# An antibody Fv against ribosomal protein L23

The target is 50S ribosomal protein L23 from Katanobacteria: MIQKPIISEKSMRLATEQVYMFEVSIDSNKKTIANDIESLYGVKPSAVRVQKRIGKSKRVLRAKKTRQTKTRKFAYVVVPKGKSIPGFDKVLEVDETENNES

The starting antibody Fv is: VH: EVQLVESGGGVVQPGGSLRLSCVASGFTLSSYSMNWVRQAPGKGLEWVAFVQSGLGFKYYAESVRGRFTISRDDSKNTVFLQMDSLRPEDTAIYYCAKEGRYRSGGSYSYYADHWGQGTLVTVSS VL: QSALTQPASVSGSPGQSITISCTGTTSDVGNFDHVSWYQQHPGKAPKAIIFDVSRRPSGISNRFSGSKFGNTASLTISGLQAEDEADYYCAAHDDNNRTLFGGGTKVTVL

Structure prediction before any mutation:
């Protein structure tokens, strides 16, 4: 399940190449993420790559215990050319070709 | 000025291998996706492979999937096409083409905006 | 897998207008405004002349124009000149980000 878009300089640069970054629930997989994107944005992804970031153990000195930082899962969603996902707007390097046809 | 120079073509027997190189200049290769497009003698254009910049997503034509591998070395401004298990029908001029990225309303549009002059691959006994 | 269909040849006299069709399917030409056209003279590499259905790269004459209706894109060359004699290819992307080319159209200037 899509939890939120990840908006950063890097993720906005990826969007100029049709790749959109999201944080997703841990129990998500490529198929559920693709279905969620289609439901939320009306766009069927051409590819999905997932990345799980395992939480790190931290010592909690006052409690003399170890706790694990939150494990997070991210998705990189590739969208067909000609489609887009709103909210990732950043002016990056683009070619300067224009036509003036109305 | 954008320039793309392909090399590595030649004559090879069926079942053989070749590695094509495309050296880029006049733009930041790491910011752009790249294509290989081929043209058999007297025939039309056939898209072969594509590698995105950034995370490096790769796409292949069904006719070459499993036999060809596209890759990039952005530190050397070079894109490669490793061609294995070559067949006579792979005989063609192979072009390297840059995918330009242009604003289109609230999004981007893409096309092969610059092409190299090609390198000839001949697969024959 | 979809193929884009172009006529094998089109001819016209100098000064006339000609139109080249490019027909695909709903899953490529029909669903996306991402059609491009390439001109290729004999022995030379292809050159982009239209992208995004109707936009021209810098340096391309406004004699070249593009349009799309349904699953068919069109390239129109007005004021036909001898140097327009070449092969023309349409291209589109499908739902899986693969590029599809048309079979090519030979333009002859009479």
């Amino acid at each position: 399940m899509i939890q939120k878009p990840i908006i950063s300089e890097k993720s906005m640069r990826l969007a100029t190449e049709q790749v959109y970054m999201f944080e997703v629930s841990i129990d998500s997989n490529k198929k559920t993420i693709a279905n969620d994107i289609e439901s939320l944005y009306g766009v069927k992804p051409s590819a999905v790559r997932v990345q799980k970031r395992i939480g790190k153990s931290k010592r909690v000195l006052r409690a003399k215990k170890t706790r694990q930082t939150k494990t997070r899962k991210f998705a990189y969603v590739v969208v067909p050319k000609g489609k887009s996902i709103p909210g990732f707007d950043k002016v990056l390097e683009v070619d300067e070709t224009e036509n003036n046809e109305s | 000025e954008v320039q793309l120079v392909e090399s590595g073509g030649g004559v090879v027997q069926p079942g053989g291998s070749l590695r094509l190189s495309c050296v880029a200049s006049g733009f930041t290769l790491s910011s752009y996706s790249m294509n290989w497009v081929r043209q058999a003698p007297g025939k039309g254009l056939e898209w072969v492979a594509f590698v995105q910049s950034g995370l490096g997503f790769k796409y292949y034509a069904e006719s070459v999937r499993g036999r060809f591998t596209i890759s990039r070395d952005d530190s050397k401004n070079t894109v490669f096409l490793q061609m294995d298990s070559l067949r006579p029908e792979d005989t063609a001029i192979y072009y390297c083409a840059k995918e330009g990225r242009y604003r289109s309303g609230g999004s981007y549009s893409y096309y092969a905006d610059h092409w190299g002059q090609g390198t000839l691959v001949t697969v024959s006994s | 897998q979809s193929a884009l269909t172009q006529p094998a040849s089109v001819s016209g006299s100098p000064g006339q207008s000609i139109t080249i069709s490019c027909t695909g399917t709903t899953s490529d030409v029909g669903n996306f405004d991402h059609v491009s056209w390439y001109q290729q003279h004999p022995g030379k590499a292809p050159k982009a002349i239209i992208f995004d259905v109707s936009r021209r790269p810098s340096g391309i004459s406004n004699r070249f124009s593009g349009s799309k209706f349904g699953n068919t894109a069109s390239l129109t060359i007005s004021g036909l000149q001898a140097e327009d004699e070449a092969d023309y290819y349409c291209a589109a992307h499908d739902d899986n980000n693969r590029t599809l080319f048309g079979g090519g159209t030979k333009v002859t200037v009479l």

Numbering runs sequentially along each chain, with no antibody scheme. Binder residues are marked VH or VL.

At the start, the binder's CDR-H2 lies against target strands carrying Val19, Ala47, Arg49, Tyr76 and Val78. CDR-H3 reaches target Thr16, Gln18, Lys81 and Asp95, while VL meets the target loop from Pro80 to Lys83.

All structures here are models, so every effect on binding is a prediction, not a measurement. Each round mutates the best design so far, called the template, and is compared with it.

## CDR-H3 and CDR-H2

What does VH Ser107Ala do, at a CDR-H3 serine that only grazes target Ser84?

The modelled interaction stays about the same, and the starting design remains the template. Alanine makes no lasting contact with the target, so the serine hydroxyl probably contributes little.

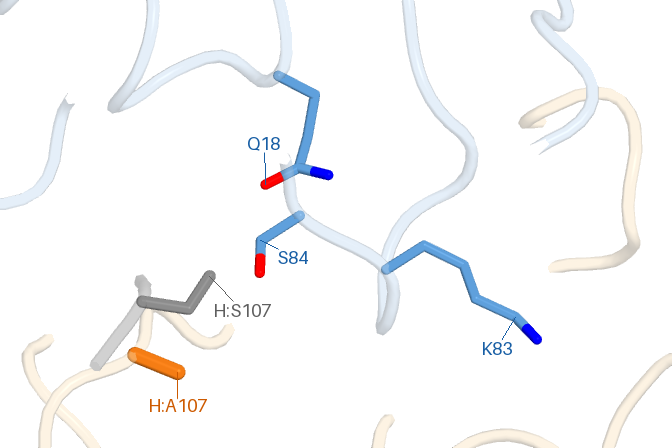
VH Ser107Ala near target Gln18, Lys83 and Ser84, with the old side chain in gray, the new one in orange and target residues in blue. Throughout, dashed lines are the polar contacts of just the one model drawn; the text goes by what most predictions agree on, which may be fewer bonds.

What about VH Arg101Pro, where the CDR-H3 arginine rests on target Thr16 and forms a backbone-to-backbone hydrogen bond with target Asp95?

The modelled interaction gets much weaker, and the mutation is dropped. The variant cannot be placed on the target with confidence. Proline has no backbone NH, restricts the loop's shape and has little reach toward Thr16, any of which could be responsible.

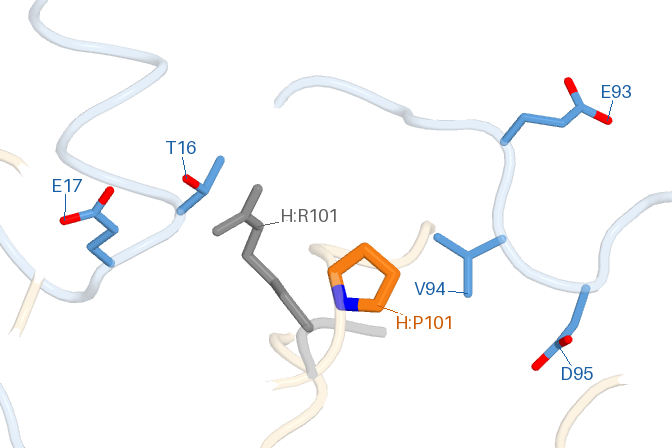
VH Arg101Pro with target Thr16, Glu17, Glu93, Val94 and Asp95.

In CDR-H2, VH Leu55 lies against target Tyr76 and hydrogen-bonds through its backbone to target Arg49. How does VH Leu55Phe fare?

It is computed to be roughly neutral and is not kept. The ring leans on Arg49 and Tyr76, but the hydrogen bond is gone, and VH Tyr102 shifts from target Thr97 to Glu98. The added packing may simply offset the lost bond.

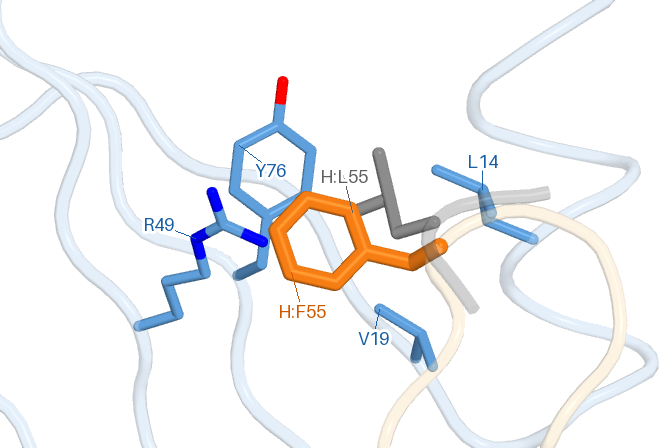
VH Leu55Phe with target Leu14, Val19, Arg49 and Tyr76.

VH Gln52 hydrogen-bonds to the backbone of target Glu17, and VH Ser107 still brushes target Ser84. What comes of VH Gln52His + Ser107Gly?

The modelled interaction hardly changes, so the template stands. Histidine keeps the bond to Glu17, apparently filling the same polar role, and glycine has no regular partner. VH Phe50 gains contact with target Lys81, and VH Arg101 bonds to target Thr16 and touches Glu17, but VH Ser53 loses its bond to Glu17.

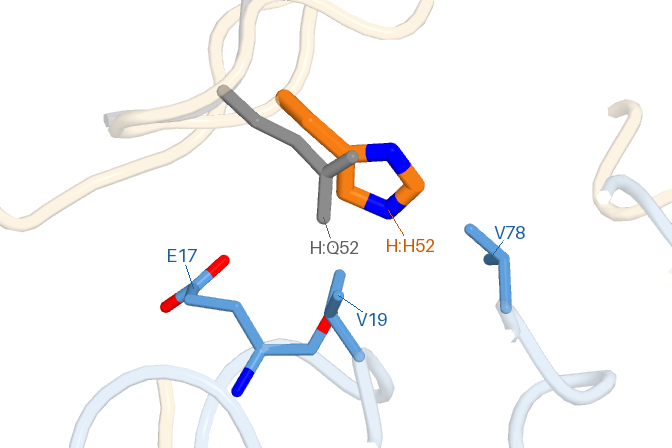
VH Gln52His with target Glu17, Val19 and Val78.

And VH Gln52Ile + Gly54Val, which replaces that same hydrogen-bonding glutamine and a glycine that just reaches target Glu17?

The modelled interaction gets stronger, and this variant becomes the template. VH Ile52 gives up the hydrogen bond and nestles against target Val19 and Val78, while VH Val54 meets target Leu14. VH Phe50, Ser53 and Tyr59 also gain packing on target Lys81, Glu17 and Ser46, respectively. Covering a nonpolar patch with branched hydrocarbon side chains is the likely benefit, though neither mutation can be credited alone.

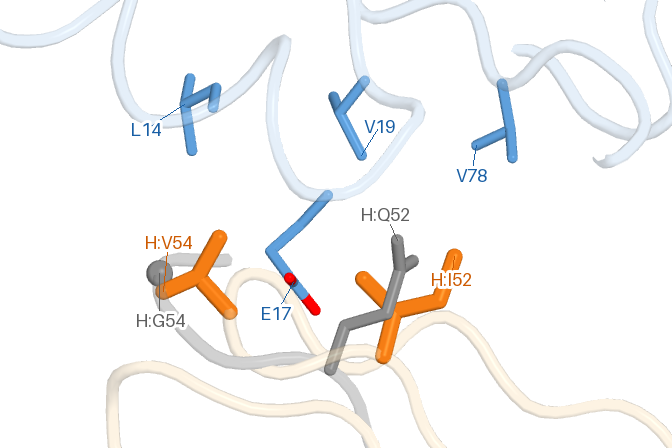
VH Gln52Ile + Gly54Val with target Leu14, Glu17, Val19 and Val78.

## CDR-H1, CDR-L2 and CDR-H2

In this template, VH Ser31 of CDR-H1 hydrogen-bonds to target Arg13. What is the effect of VH Ser31Asp?

The computed effect is negligible, and serine stays. Aspartate could in principle pair with Arg13, but it only skims target Glu17, while VH Val54 picks up target Val19. With no salt bridge formed, the new charge seems to add nothing.

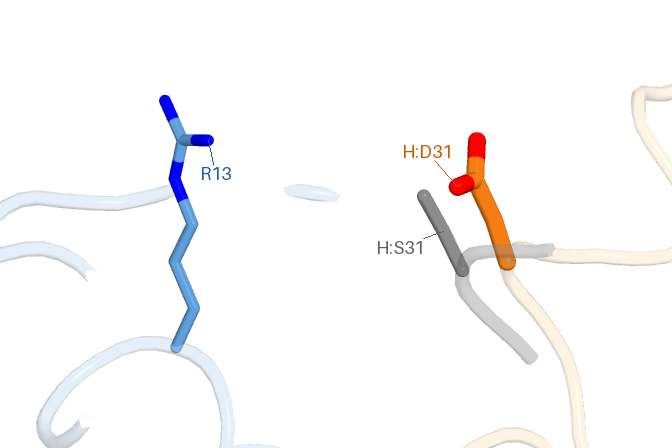
VH Ser31Asp with target Arg13.

VL Pro57, in CDR-L2, has no consistent contact with the target. What happens with VL Pro57Leu?

The mutation is computed to be favorable and joins the template. Leucine makes no regular contact either, so the interface does not explain the gain. An indirect effect on the Fv's shape is possible but unproven.

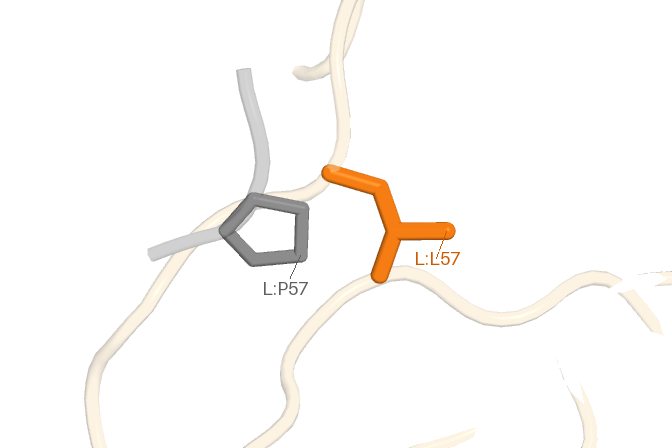
VL Pro57Leu, with no target residue close enough to be drawn.

How does VH Leu55Val compare, given that the leucine still touches target Tyr76 and bonds to target Arg49 through its backbone?

The modelled interaction is essentially unchanged, and leucine is retained. Valine preserves both contacts and adds packing on target Leu14 and Arg49. VH Ser31 and Tyr32 gain hydrogen bonds to target Arg13 and Glu98, respectively, while VH Arg101 comes near the like charge of Arg13. Together with the phenylalanine result, this suggests that the position accepts nonpolar side chains of several sizes.

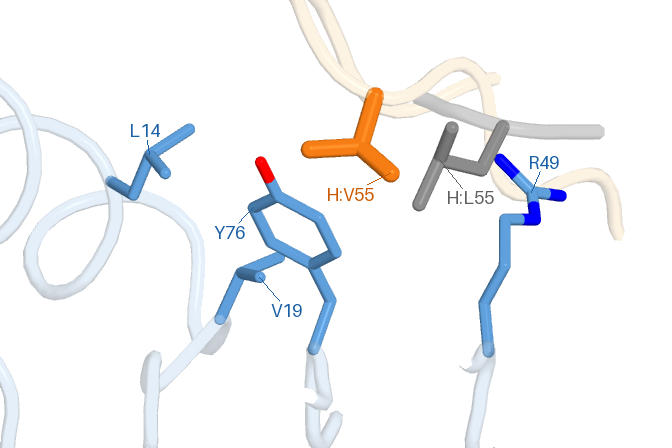
VH Leu55Val with target Leu14, Val19, Arg49 and Tyr76.

## The loops facing target Glu17 and Lys81

VH Ser33 hydrogen-bonds to target Glu17 through both backbone and side chain, and VL Asp95 in CDR-L3 lightly touches target Pro80. What follows from VH Ser33Arg + VL Asp95Tyr?

The pair is computed to be strongly unfavorable and is discarded. No reliable bound arrangement emerges. Arginine might complement the charge of Glu17, but it may be far too long for the serine's space. Tyrosine also adds bulk, and this round cannot separate the two.

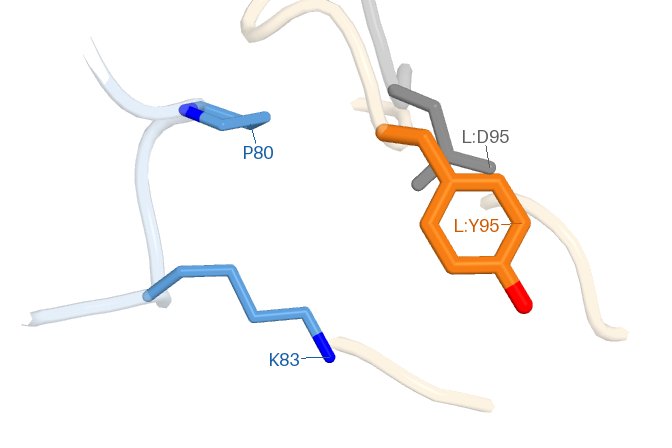
VL Asp95Tyr with target Pro80 and Lys83, the variant laid onto the earlier design's pose.

Where does VH Tyr110Gln lead, when this CDR-H3 tyrosine bonds to the backbone of target Thr16 and lies against target Gln18 and Lys81?

It leads to a much weaker modelled interaction, so tyrosine stays. Glutamine touches and hydrogen-bonds to Gln18 but loses Thr16 and Lys81, and a new bond from VL Thr99 to Lys81 does not compensate. The tyrosine probably bridges two parts of the site, with a broad ring for packing and a hydroxyl held out toward the target backbone.

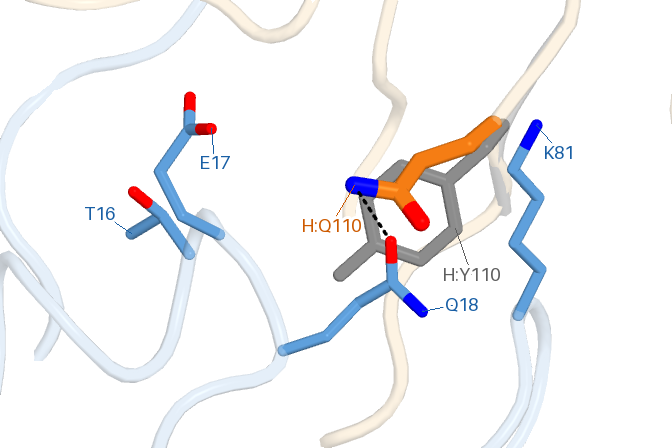
VH Tyr110Gln with target Thr16, Glu17, Gln18 and Lys81, the old binder laid onto the new pose.

By now VH Tyr32 in CDR-H1 makes only glancing contact with target Glu17. What does VH Tyr32Gly change?

The modelled interaction gets weaker, and the template is unaltered. Glycine still grazes Glu17, and VH Arg101 gains a bond to target Thr16, but neighboring VH Ser33 loses both of its bonds to Glu17. The tyrosine may steady the loop so that the serine is correctly placed.

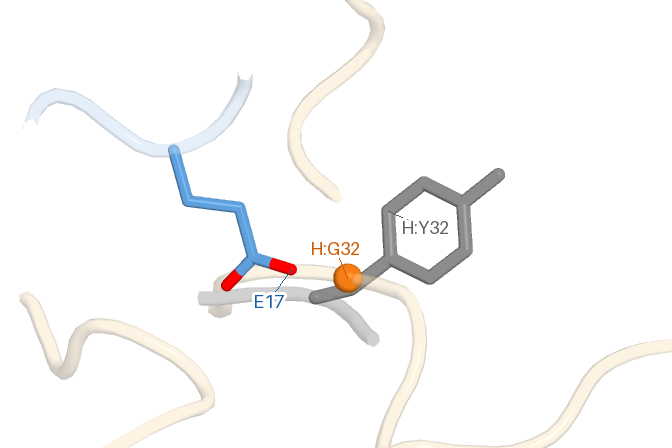
VH Tyr32Gly with target Glu17.

What about VL Asp95Met, at the aspartate that skirts target Pro80?

It makes little computed difference and is not carried forward. Methionine brushes target Ser46, Pro80 and Lys83, and VL Asn97 gains a bond to the backbone of target Val79. This edge position seems not to need its charge, although that does not show that tyrosine would fit.

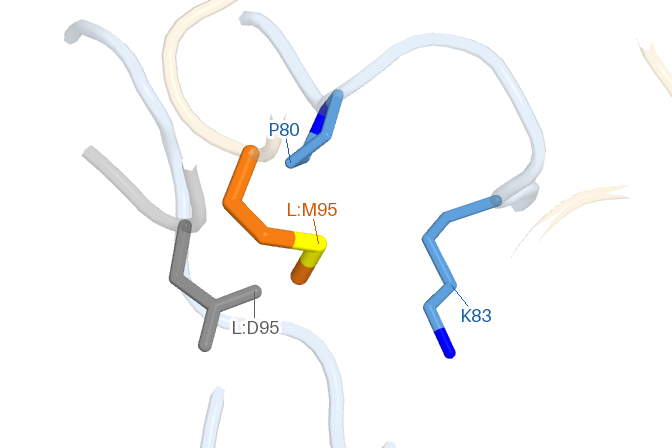
VL Asp95Met with target Pro80 and Lys83.

How does VH Ser33His fare in place of the serine and its paired hydrogen bonds to target Glu17?

It is computed to be very unfavorable, and serine remains. Histidine presses against Glu17 and bonds to its backbone and to target Gln18, while VL Asn97 gains a bond to the backbone of target Val79. These contacts apparently cannot replace the serine's original pair. Both variants with a larger residue here fare badly, suggesting a tight space suited to a small hydroxyl side chain.

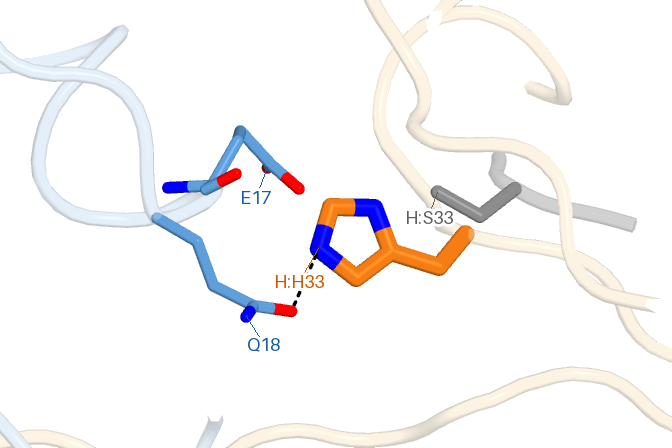
VH Ser33His with target Glu17 and Gln18.

## CDR-H3 and the target's C-terminal stretch

VH Arg103 has only marginal contact with target Asp89. What does VH Arg103Asn do?

The modelled interaction holds about level, and arginine is kept. Asparagine sits loosely near target Asp89, Glu93 and Val94. A positive charge looks apt beside these acidic residues, but it appears to matter little in this template.

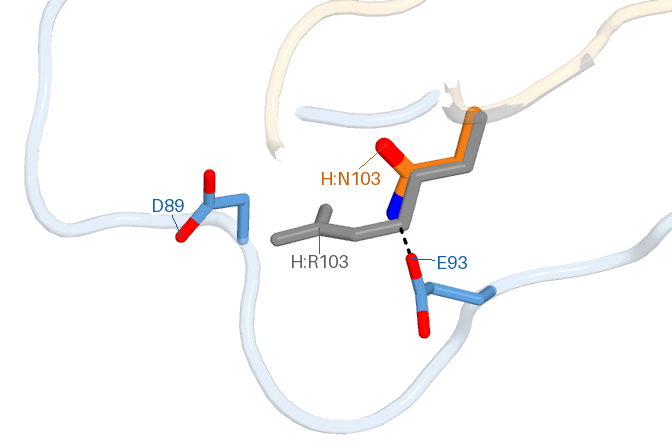
VH Arg103Asn with target Asp89 and Glu93, the old binder laid onto the new pose.

And VH Arg101Trp, where the arginine now just rests on target Thr16?

The modelled interaction gets stronger, and the mutation enters the template. Tryptophan keeps the Thr16 contact and extends to target Glu96. VH Tyr108 also gains packing on target Ala15 and a backbone hydrogen bond to target Ser84. The broad indole probably covers this surface better than a flexible arginine and, unlike proline, leaves the backbone free to take its usual shape.

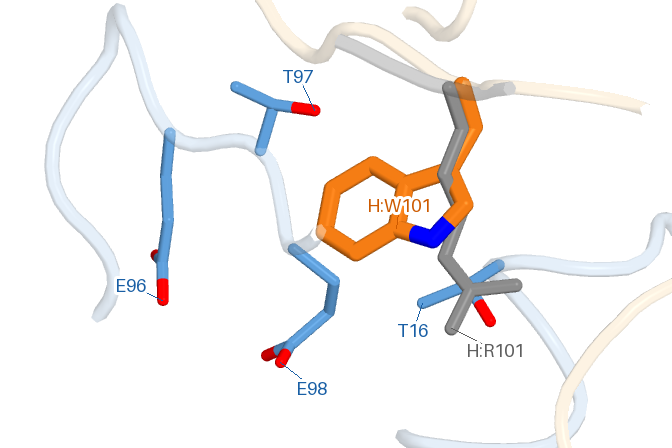
VH Arg101Trp with target Thr16, Glu96, Thr97 and Glu98, the old binder laid onto the new pose.

## The whole interface

The best design carries VH Gln52Ile + Gly54Val + Arg101Trp and VL Pro57Leu. Its modelled interaction is much stronger than that of the starting design, and the interface is predicted with moderate confidence.

Its sequence is: VH: EVQLVESGGGVVQPGGSLRLSCVASGFTLSSYSMNWVRQAPGKGLEWVAFVISVLGFKYYAESVRGRFTISRDDSKNTVFLQMDSLRPEDTAIYYCAKEGWYRSGGSYSYYADHWGQGTLVTVSS VL: QSALTQPASVSGSPGQSITISCTGTTSDVGNFDHVSWYQQHPGKAPKAIIFDVSRRLSGISNRFSGSKFGNTASLTISGLQAEDEADYYCAAHDDNNRTLFGGGTKVTVL

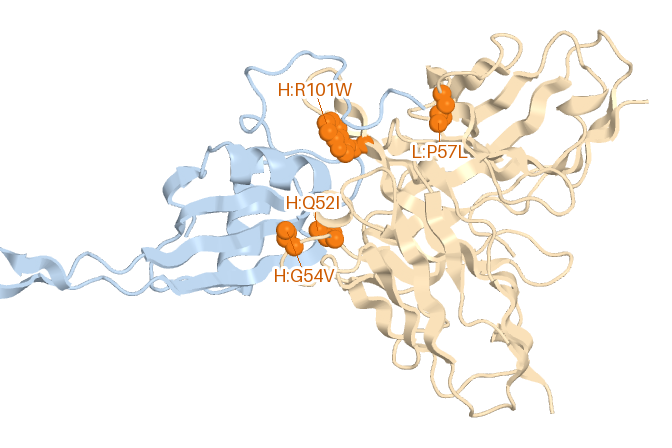
The whole final complex, with the target in pale blue, the binder in pale orange and side chains that differ from the start as orange spheres.

What does this target want from a binder?

The predictions favor nonpolar cover for target Leu14, Val19 and Val78, supplied by VH Ile52 and Val54 alongside Phe57. Nearby, VH position 55 accepts leucine, valine or phenylalanine against target Tyr76. Target Glu17 suits small hydrogen-bonding partners, VH Ser33 and Ser53, with VH Tyr32 probably supporting the former.

Around target Thr16, the models prefer large aromatics: tryptophan at VH 101, and tyrosine at VH 110 reaching across to target Gln18 and Lys81. That lysine also forms a salt bridge with VH Glu99 and touches VH Phe50 and VL His93, though those positions are untested. Leucine is favored at VL 57 for reasons that remain unclear.

The predictions argue against bulk at VH 33, glycine at VH 32, proline at VH 101 and glutamine in place of the VH 110 ring. At the margins, VH 31, 103 and 107 and VL 95 each tolerate a single substitution but show no computed gain.